Designing a minibinder against a Flexithrix dorotheae oxidoreductase

An isoleucine on one of the target's strands marked the center of this site, touched by both the first strand and the helix of the starting 78-residue minibinder. The target was an SDR family NAD(P)-dependent oxidoreductase from Flexithrix dorotheae, possibly just one domain of it. All structures here were modelled, and their effects on binding are estimates that no experiment has tested.

Target sequence: MDKLKDKVAVVTGGSAGIGFATAKEFVAQGAKVVITGRNQQTMDAAVQELGNETIGIRSDTSNLEDIDHLVKQVKSKFGNVDVLFVNAGVALQEPIGQITEAAFEEIVSTNFKGAVFTTEKFIPILKDGAAIIHNTSVSAFTFSAGTAIYSASKAALTAYSKTVSVELAQR

Starting binder: MKKIYFMQNYLDNKDEDGLVEFTAEIQFNGELVEIPLGNISVKKAPRVIAEFVAESSSSDDPEAIVEALKKVIEEDDD

Each design changed three binder residues and was compared with the baseline, the best design up to that point.

Design 1. With I4V, L32M and I49P, predicted binding was far weaker. Binder Ile49 had rested against target Thr22, Phe26, Phe85 and Ile133, but the variant had no reliable pose to compare. Proline lacks the backbone NH that a helix needs, so distortion was a plausible cause.

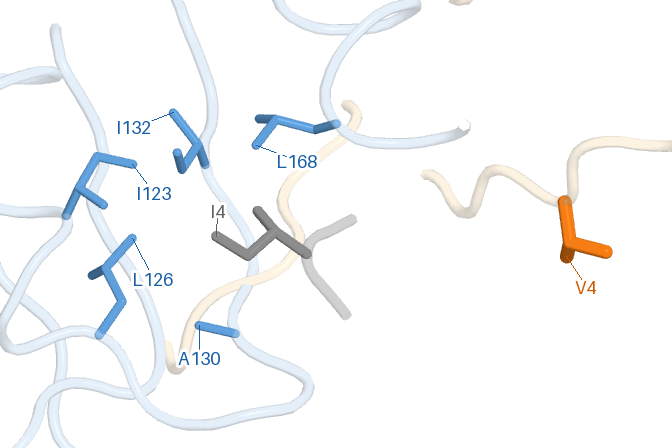
I4V near target Ile132 and Leu168, overlaid on the earlier pose, with the old side chain gray, the new one orange and target residues blue. The close-ups each come from a single predicted structure, whose polar contacts are dashed; a bond that most other predictions lack is treated as absent in the text.

Design 2. Y5K, N9L and V42K made the modelled interaction stronger and became the baseline. On the binder's first strand, Asn9 had hydrogen-bonded to target Asn135. Leu9 instead met Phe85 and Ile133, probably a better match for that nonpolar patch, and kept the backbone bonds to His134 and Thr136. Binder Lys5 retained its strand pairing without tyrosine's packing, while position 42 remained peripheral.

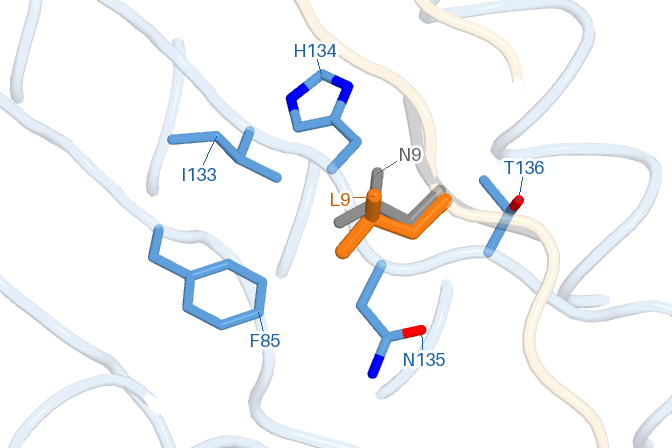
N9L beside target Phe85, Ile133 and Asn135.

Design 3. Computed binding went down sharply with L9I, P46I and A54P. Binder Ile9 exchanged target Ile133 for Asn135, and Ile46 lost Thr22. Pro54 put a proline late in the binder's helix, which may have mattered more than either shift.

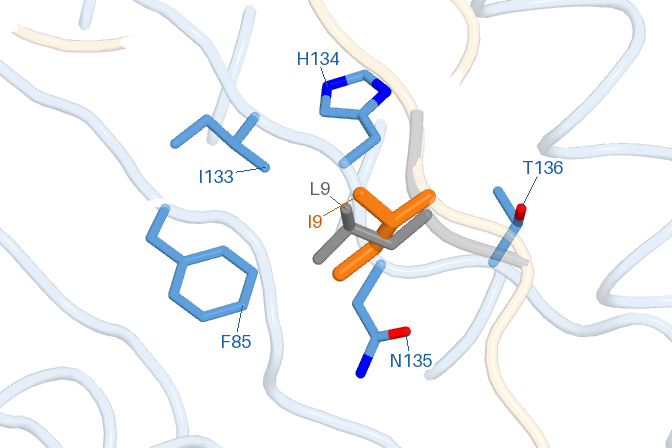
L9I with target Phe85, Ile133 and Asn135.

Design 4. G30L, I49V and A54L were disfavored by the calculation. Both new leucines gained contacts, but the shorter Val49 on the binder's helix no longer reached target Phe85. Peripheral gains apparently could not make up for looser central packing.

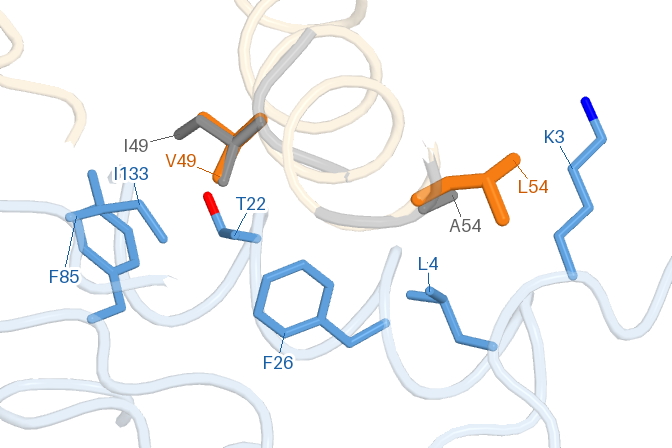
I49V and A54L with target Lys3, Leu4, Phe26 and Phe85.

Design 5. L11I, N29G and E31R left predicted binding about the same, and the baseline stayed. Binder Ile11 lost leucine's packing against target Ile18 and its backbone bonds to Ser137 and Val138, suggesting that these were dispensable. The other two positions had only grazed the target.

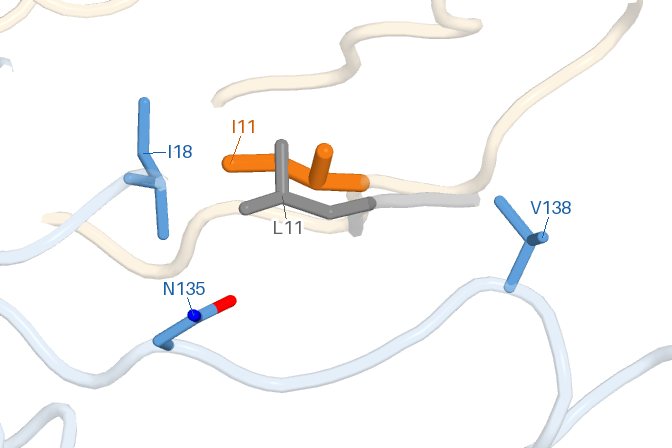
L11I near target Ile18, Asn135 and Val138.

Design 6. The modelled interaction got weaker with K5I, L9S and E25A. Binder positions 5 and 9 lost their backbone bonds to the target strand, and small, polar Ser9 lay by Val138, away from Phe85 and Ile133. The strand seemed to have slipped. Removing binder Glu25 also ended a salt bridge to target Lys162.

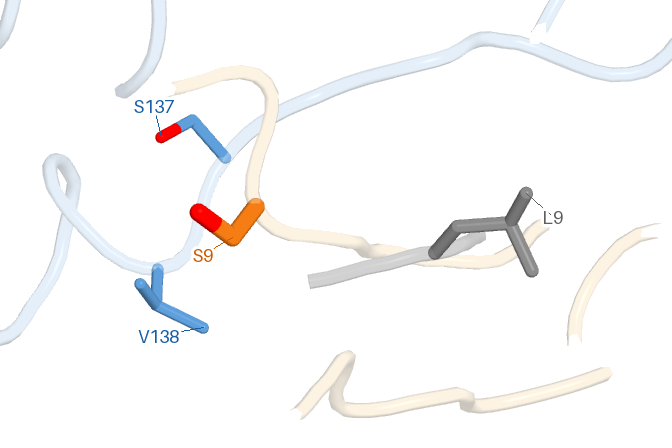
L9S near target Ser137 and Val138, with the old binder overlaid on the new pose.

Design 7. Q8R, Y10G and E51P weakened predicted binding. Binder Arg8 touched more of the target but brought positive charge close to Lys162, while Gly10 gave up tyrosine's broad contact around Phe141 and Thr158. Pro51, in the binder's helix, lost the salt bridge to target Lys3. Any of these could have contributed.

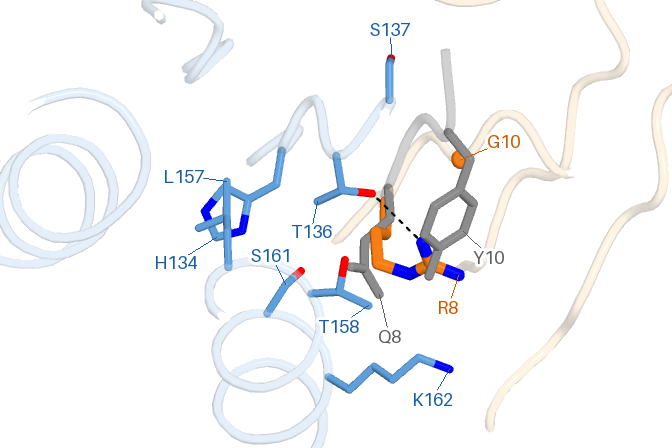
Q8R and Y10G with target Thr136, Thr158 and Lys162.

Design 8. The calculation disfavored M7F, N29Y and A54I. Binder Phe7 kept methionine's contacts, Tyr29 made no lasting ones, and Ile54 added target Leu4 and Gln29. Binder Ile49 lost target Ile133, possibly through crowding by the new ring, but the contacts gave no clear explanation.

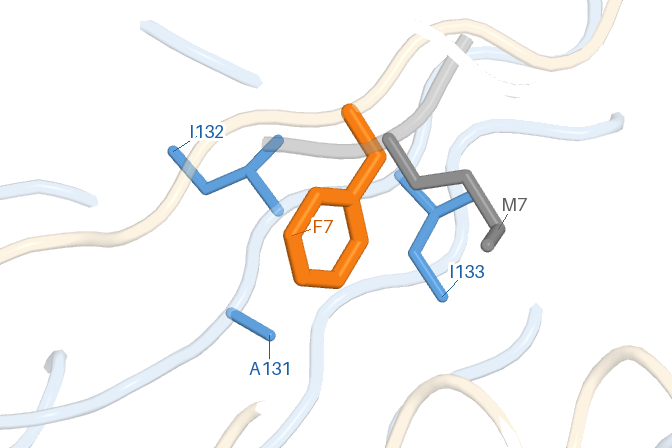
M7F beside target Ile132 and Ile133.

Design 9. K3R, P46H and R47H lowered computed binding. Binder Arg3 gained a salt bridge to target Asp128, but His47 lost one to target Glu25, and His46 lost Ile18. Compact proline may have fitted against the target helix better than a polar ring.

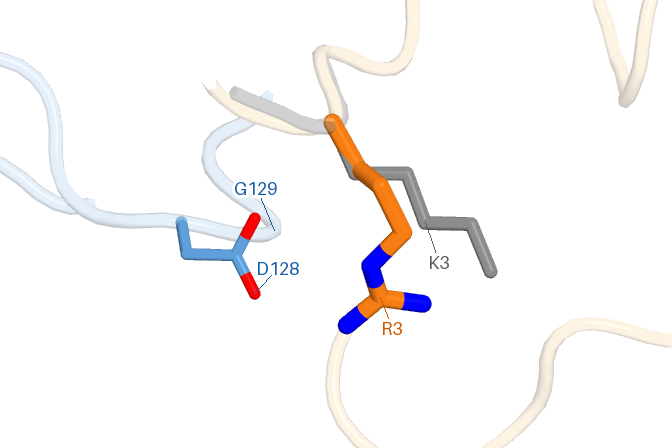
K3R with target Asp128 and Gly129.

Design 10. Q27E, N29E and L32H made little difference to the modelled interaction and were not kept. Binder Glu27 traded contact with target Ala169 for a salt bridge to Lys162, while His32 lost leucine's contact with Ser165 and Val166. Gains and losses may have cancelled.

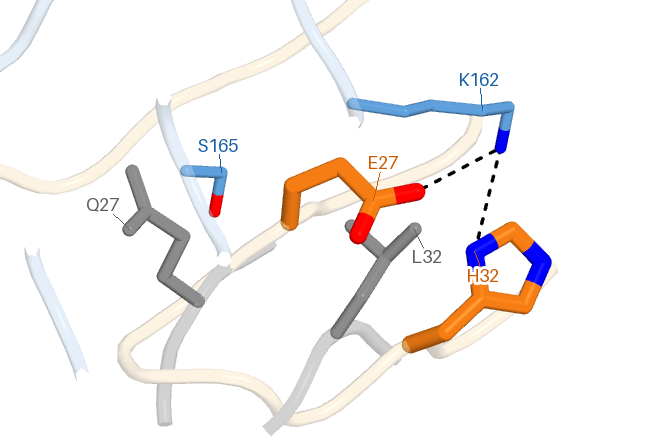
Q27E and L32H near target Lys162 and Ser165, with the old binder overlaid on the new pose.

Design 11. Predicted binding was weaker with Q8S, Y10L and P46L. Binder Leu10 held target Ser137 and Phe141 but lost Thr136, Val138 and Thr158, perhaps because it offered less surface than a ring. Binder Ser8 only brushed the target, and Leu46 lost target Ile18.

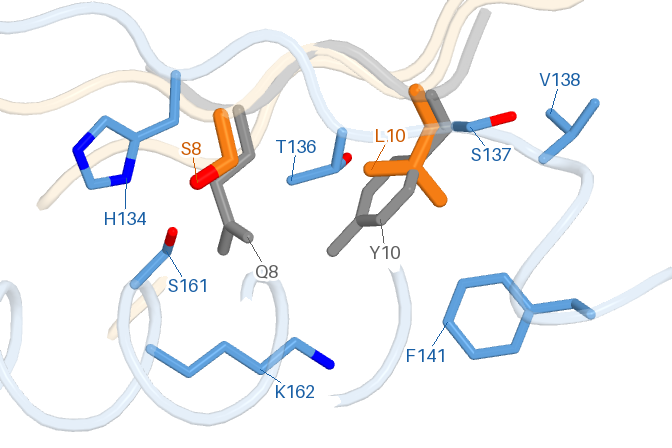
Y10L and Q8S with target Ser137, Phe141 and Ser161.

Design 12. With L9F, R47Q and E51D, computed binding went down. Binder Phe9 kept its backbone bonds but lost target Phe85, suggesting that shape mattered here as well as hydrophobicity. Neutral Gln47 also gave up the salt bridge to target Glu25, whereas Asp51 preserved the one to target Lys3.

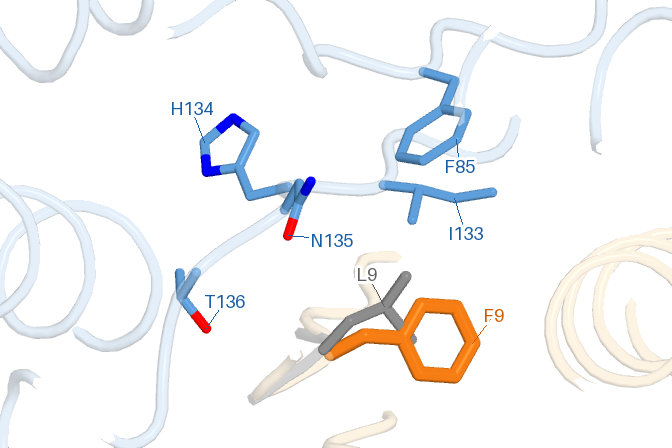
L9F beside target Phe85 and Ile133.

Design 13. Y10W, K42F and F52V left computed binding essentially level, so the baseline stood. Binder Trp10 retained most of tyrosine's contacts and hydrogen-bonded to target Thr136, consistent with room for a larger aromatic. On the binder's helix, Phe42 gained packing around target Ile18, while Val52 lost Ala131.

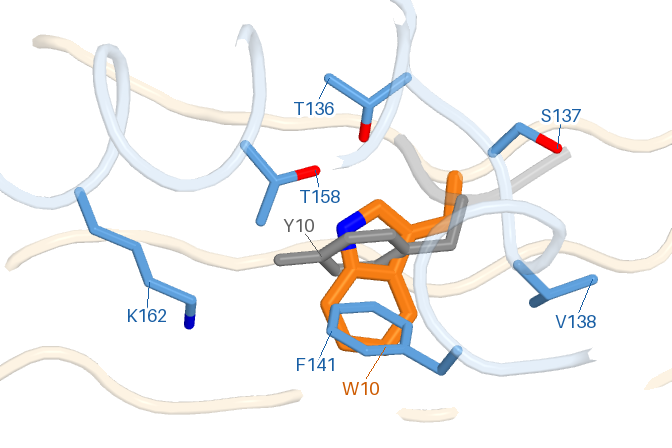
Y10W with target Thr136, Val138 and Phe141.

Design 14. K2S, L9A and V53L gave a weaker modelled interaction. Binder Ala9 still paired with the target strand, but its methyl group reached neither Phe85 nor Ile133, a likely cost. Binder Ser2 lost lysine's hydrogen bonds to the target backbone, while Leu53 kept valine's partners.

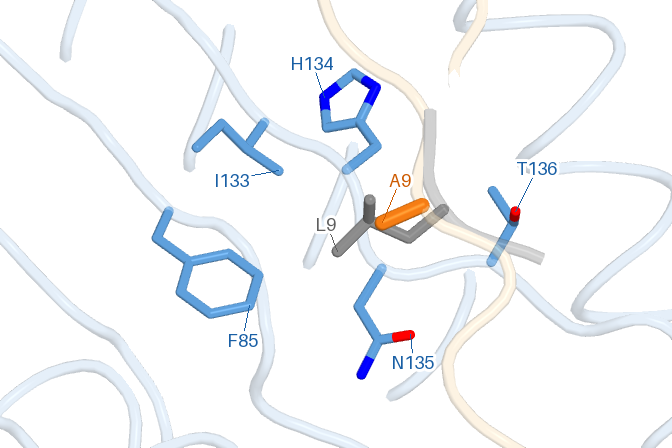
L9A beside target Phe85 and Ile133.

Design 15. Q8I, Y10F and A50M were favored by the calculation and became the baseline. Binder Ile8, a residue well suited to strands, added contact with target Lys162 to that with Ser161. Phe10 held target Ser137, Phe141 and Thr158 without a hydroxyl. On the binder's helix, Met50 reached beyond target Phe26 to Glu25 and Gln29. Broader nonpolar packing probably helped, though no single change could be credited.

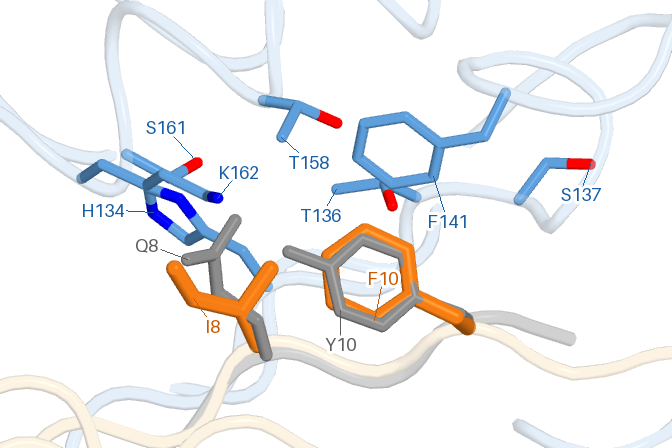
Y10F and Q8I with target Phe141, Thr158, Ser161 and Lys162.

Design 16. K5G, F6A and I49Y made predicted binding much weaker. Binder Phe6 had spanned target Ile132, His134, Ser161, Val164, Ser165 and Leu168, a surface that alanine left almost bare. Flexible Gly5 lost its strand pairing. These losses probably outweighed the new hydrogen bond from binder Tyr49 to target Asn135.

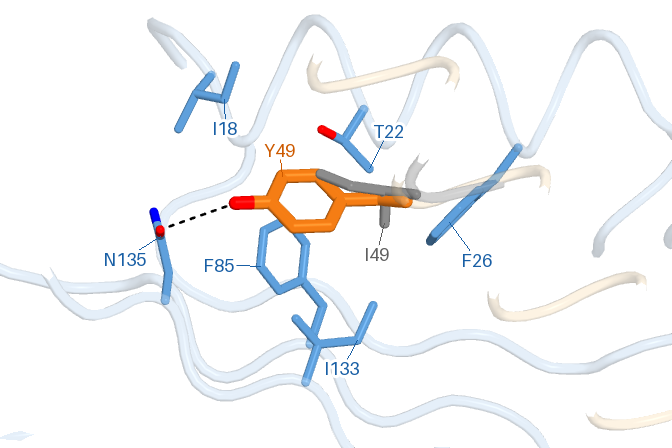
I49Y among target Thr22, Phe85, Ile133 and Asn135.

Design 17. Computed binding fell with F6V, Q27R and D77K. Binder Val6 kept only target Ser165, apparently too small to replace the ring. Arg27 placed positive charge near target Lys162, where repulsion was likely. Binder position 77 stayed away from the interface.

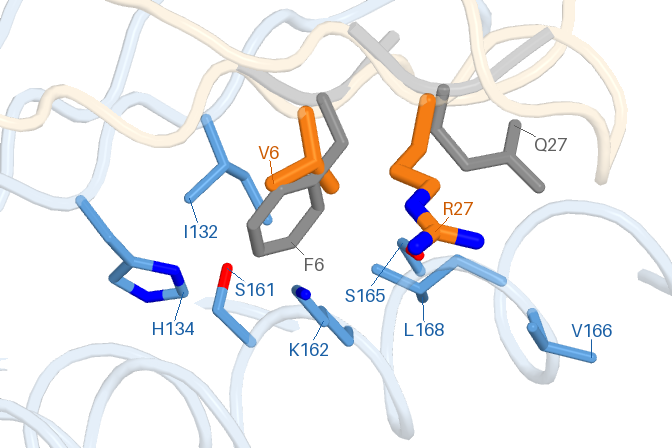
F6V and Q27R with target Ile132, Lys162, Ser165 and Leu168.

Design 18. M7L, L11P and I49L weakened the modelled interaction. Binder Leu7 lost target Ile133 and Leu49 lost Ile18, although Pro11 gained contact with Asn135 and Val138. Even conservative hydrophobic changes seemed to disturb the fit.

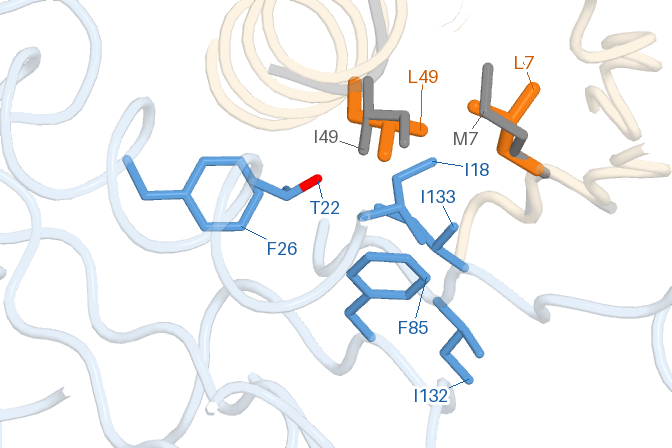
I49L and M7L with target Ile18, Phe85 and Ile133.

Design 15 was the best overall, carrying Y5K, Q8I, N9L, Y10F, V42K and A50M. Its predicted binding was far stronger than that of the start, with a confidently modelled interface.

Final binder: MKKIKFMILFLDNKDEDGLVEFTAEIQFNGELVEIPLGNISKKKAPRVIMEFVAESSSSDDPEAIVEALKKVIEEDDD

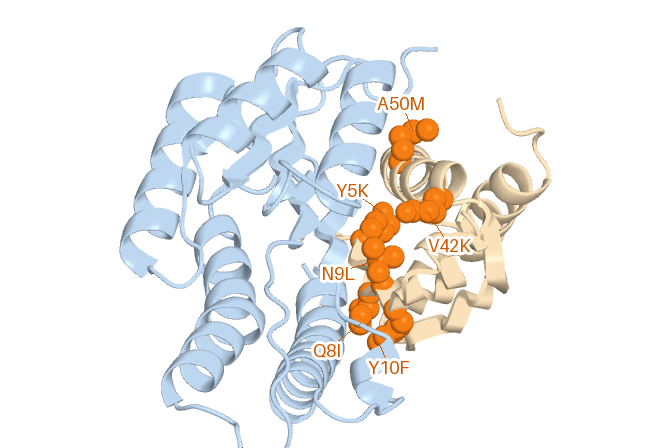
The final complex, with the target pale blue, the binder pale orange and the changed side chains as orange spheres.

The predictions favored a binder strand paired through positions 5, 7 and 9 with the target backbone from Ala130 to Thr136. On one face, they favored phenylalanine at 6 between the target's strand and helix, isoleucine at 8, and an aromatic at 10 against target Phe141. On the other, binder Met7, Leu9 and Ile49 converged on target Ile133, with the latter two also meeting Phe85. Along the binder's helix, the favored design had compact Pro46 by target Ile18, and Met50 and Val53 against target Phe26. At the edges, binder Glu25 and Glu51 complemented target Lys162 and Lys3.

Because changes always came in groups, these preferences were inferences. The calculations argued against shrinking binder positions 6, 9 or 10, replacing Ile49, adding proline within the helix, or placing positive charge near target Lys162.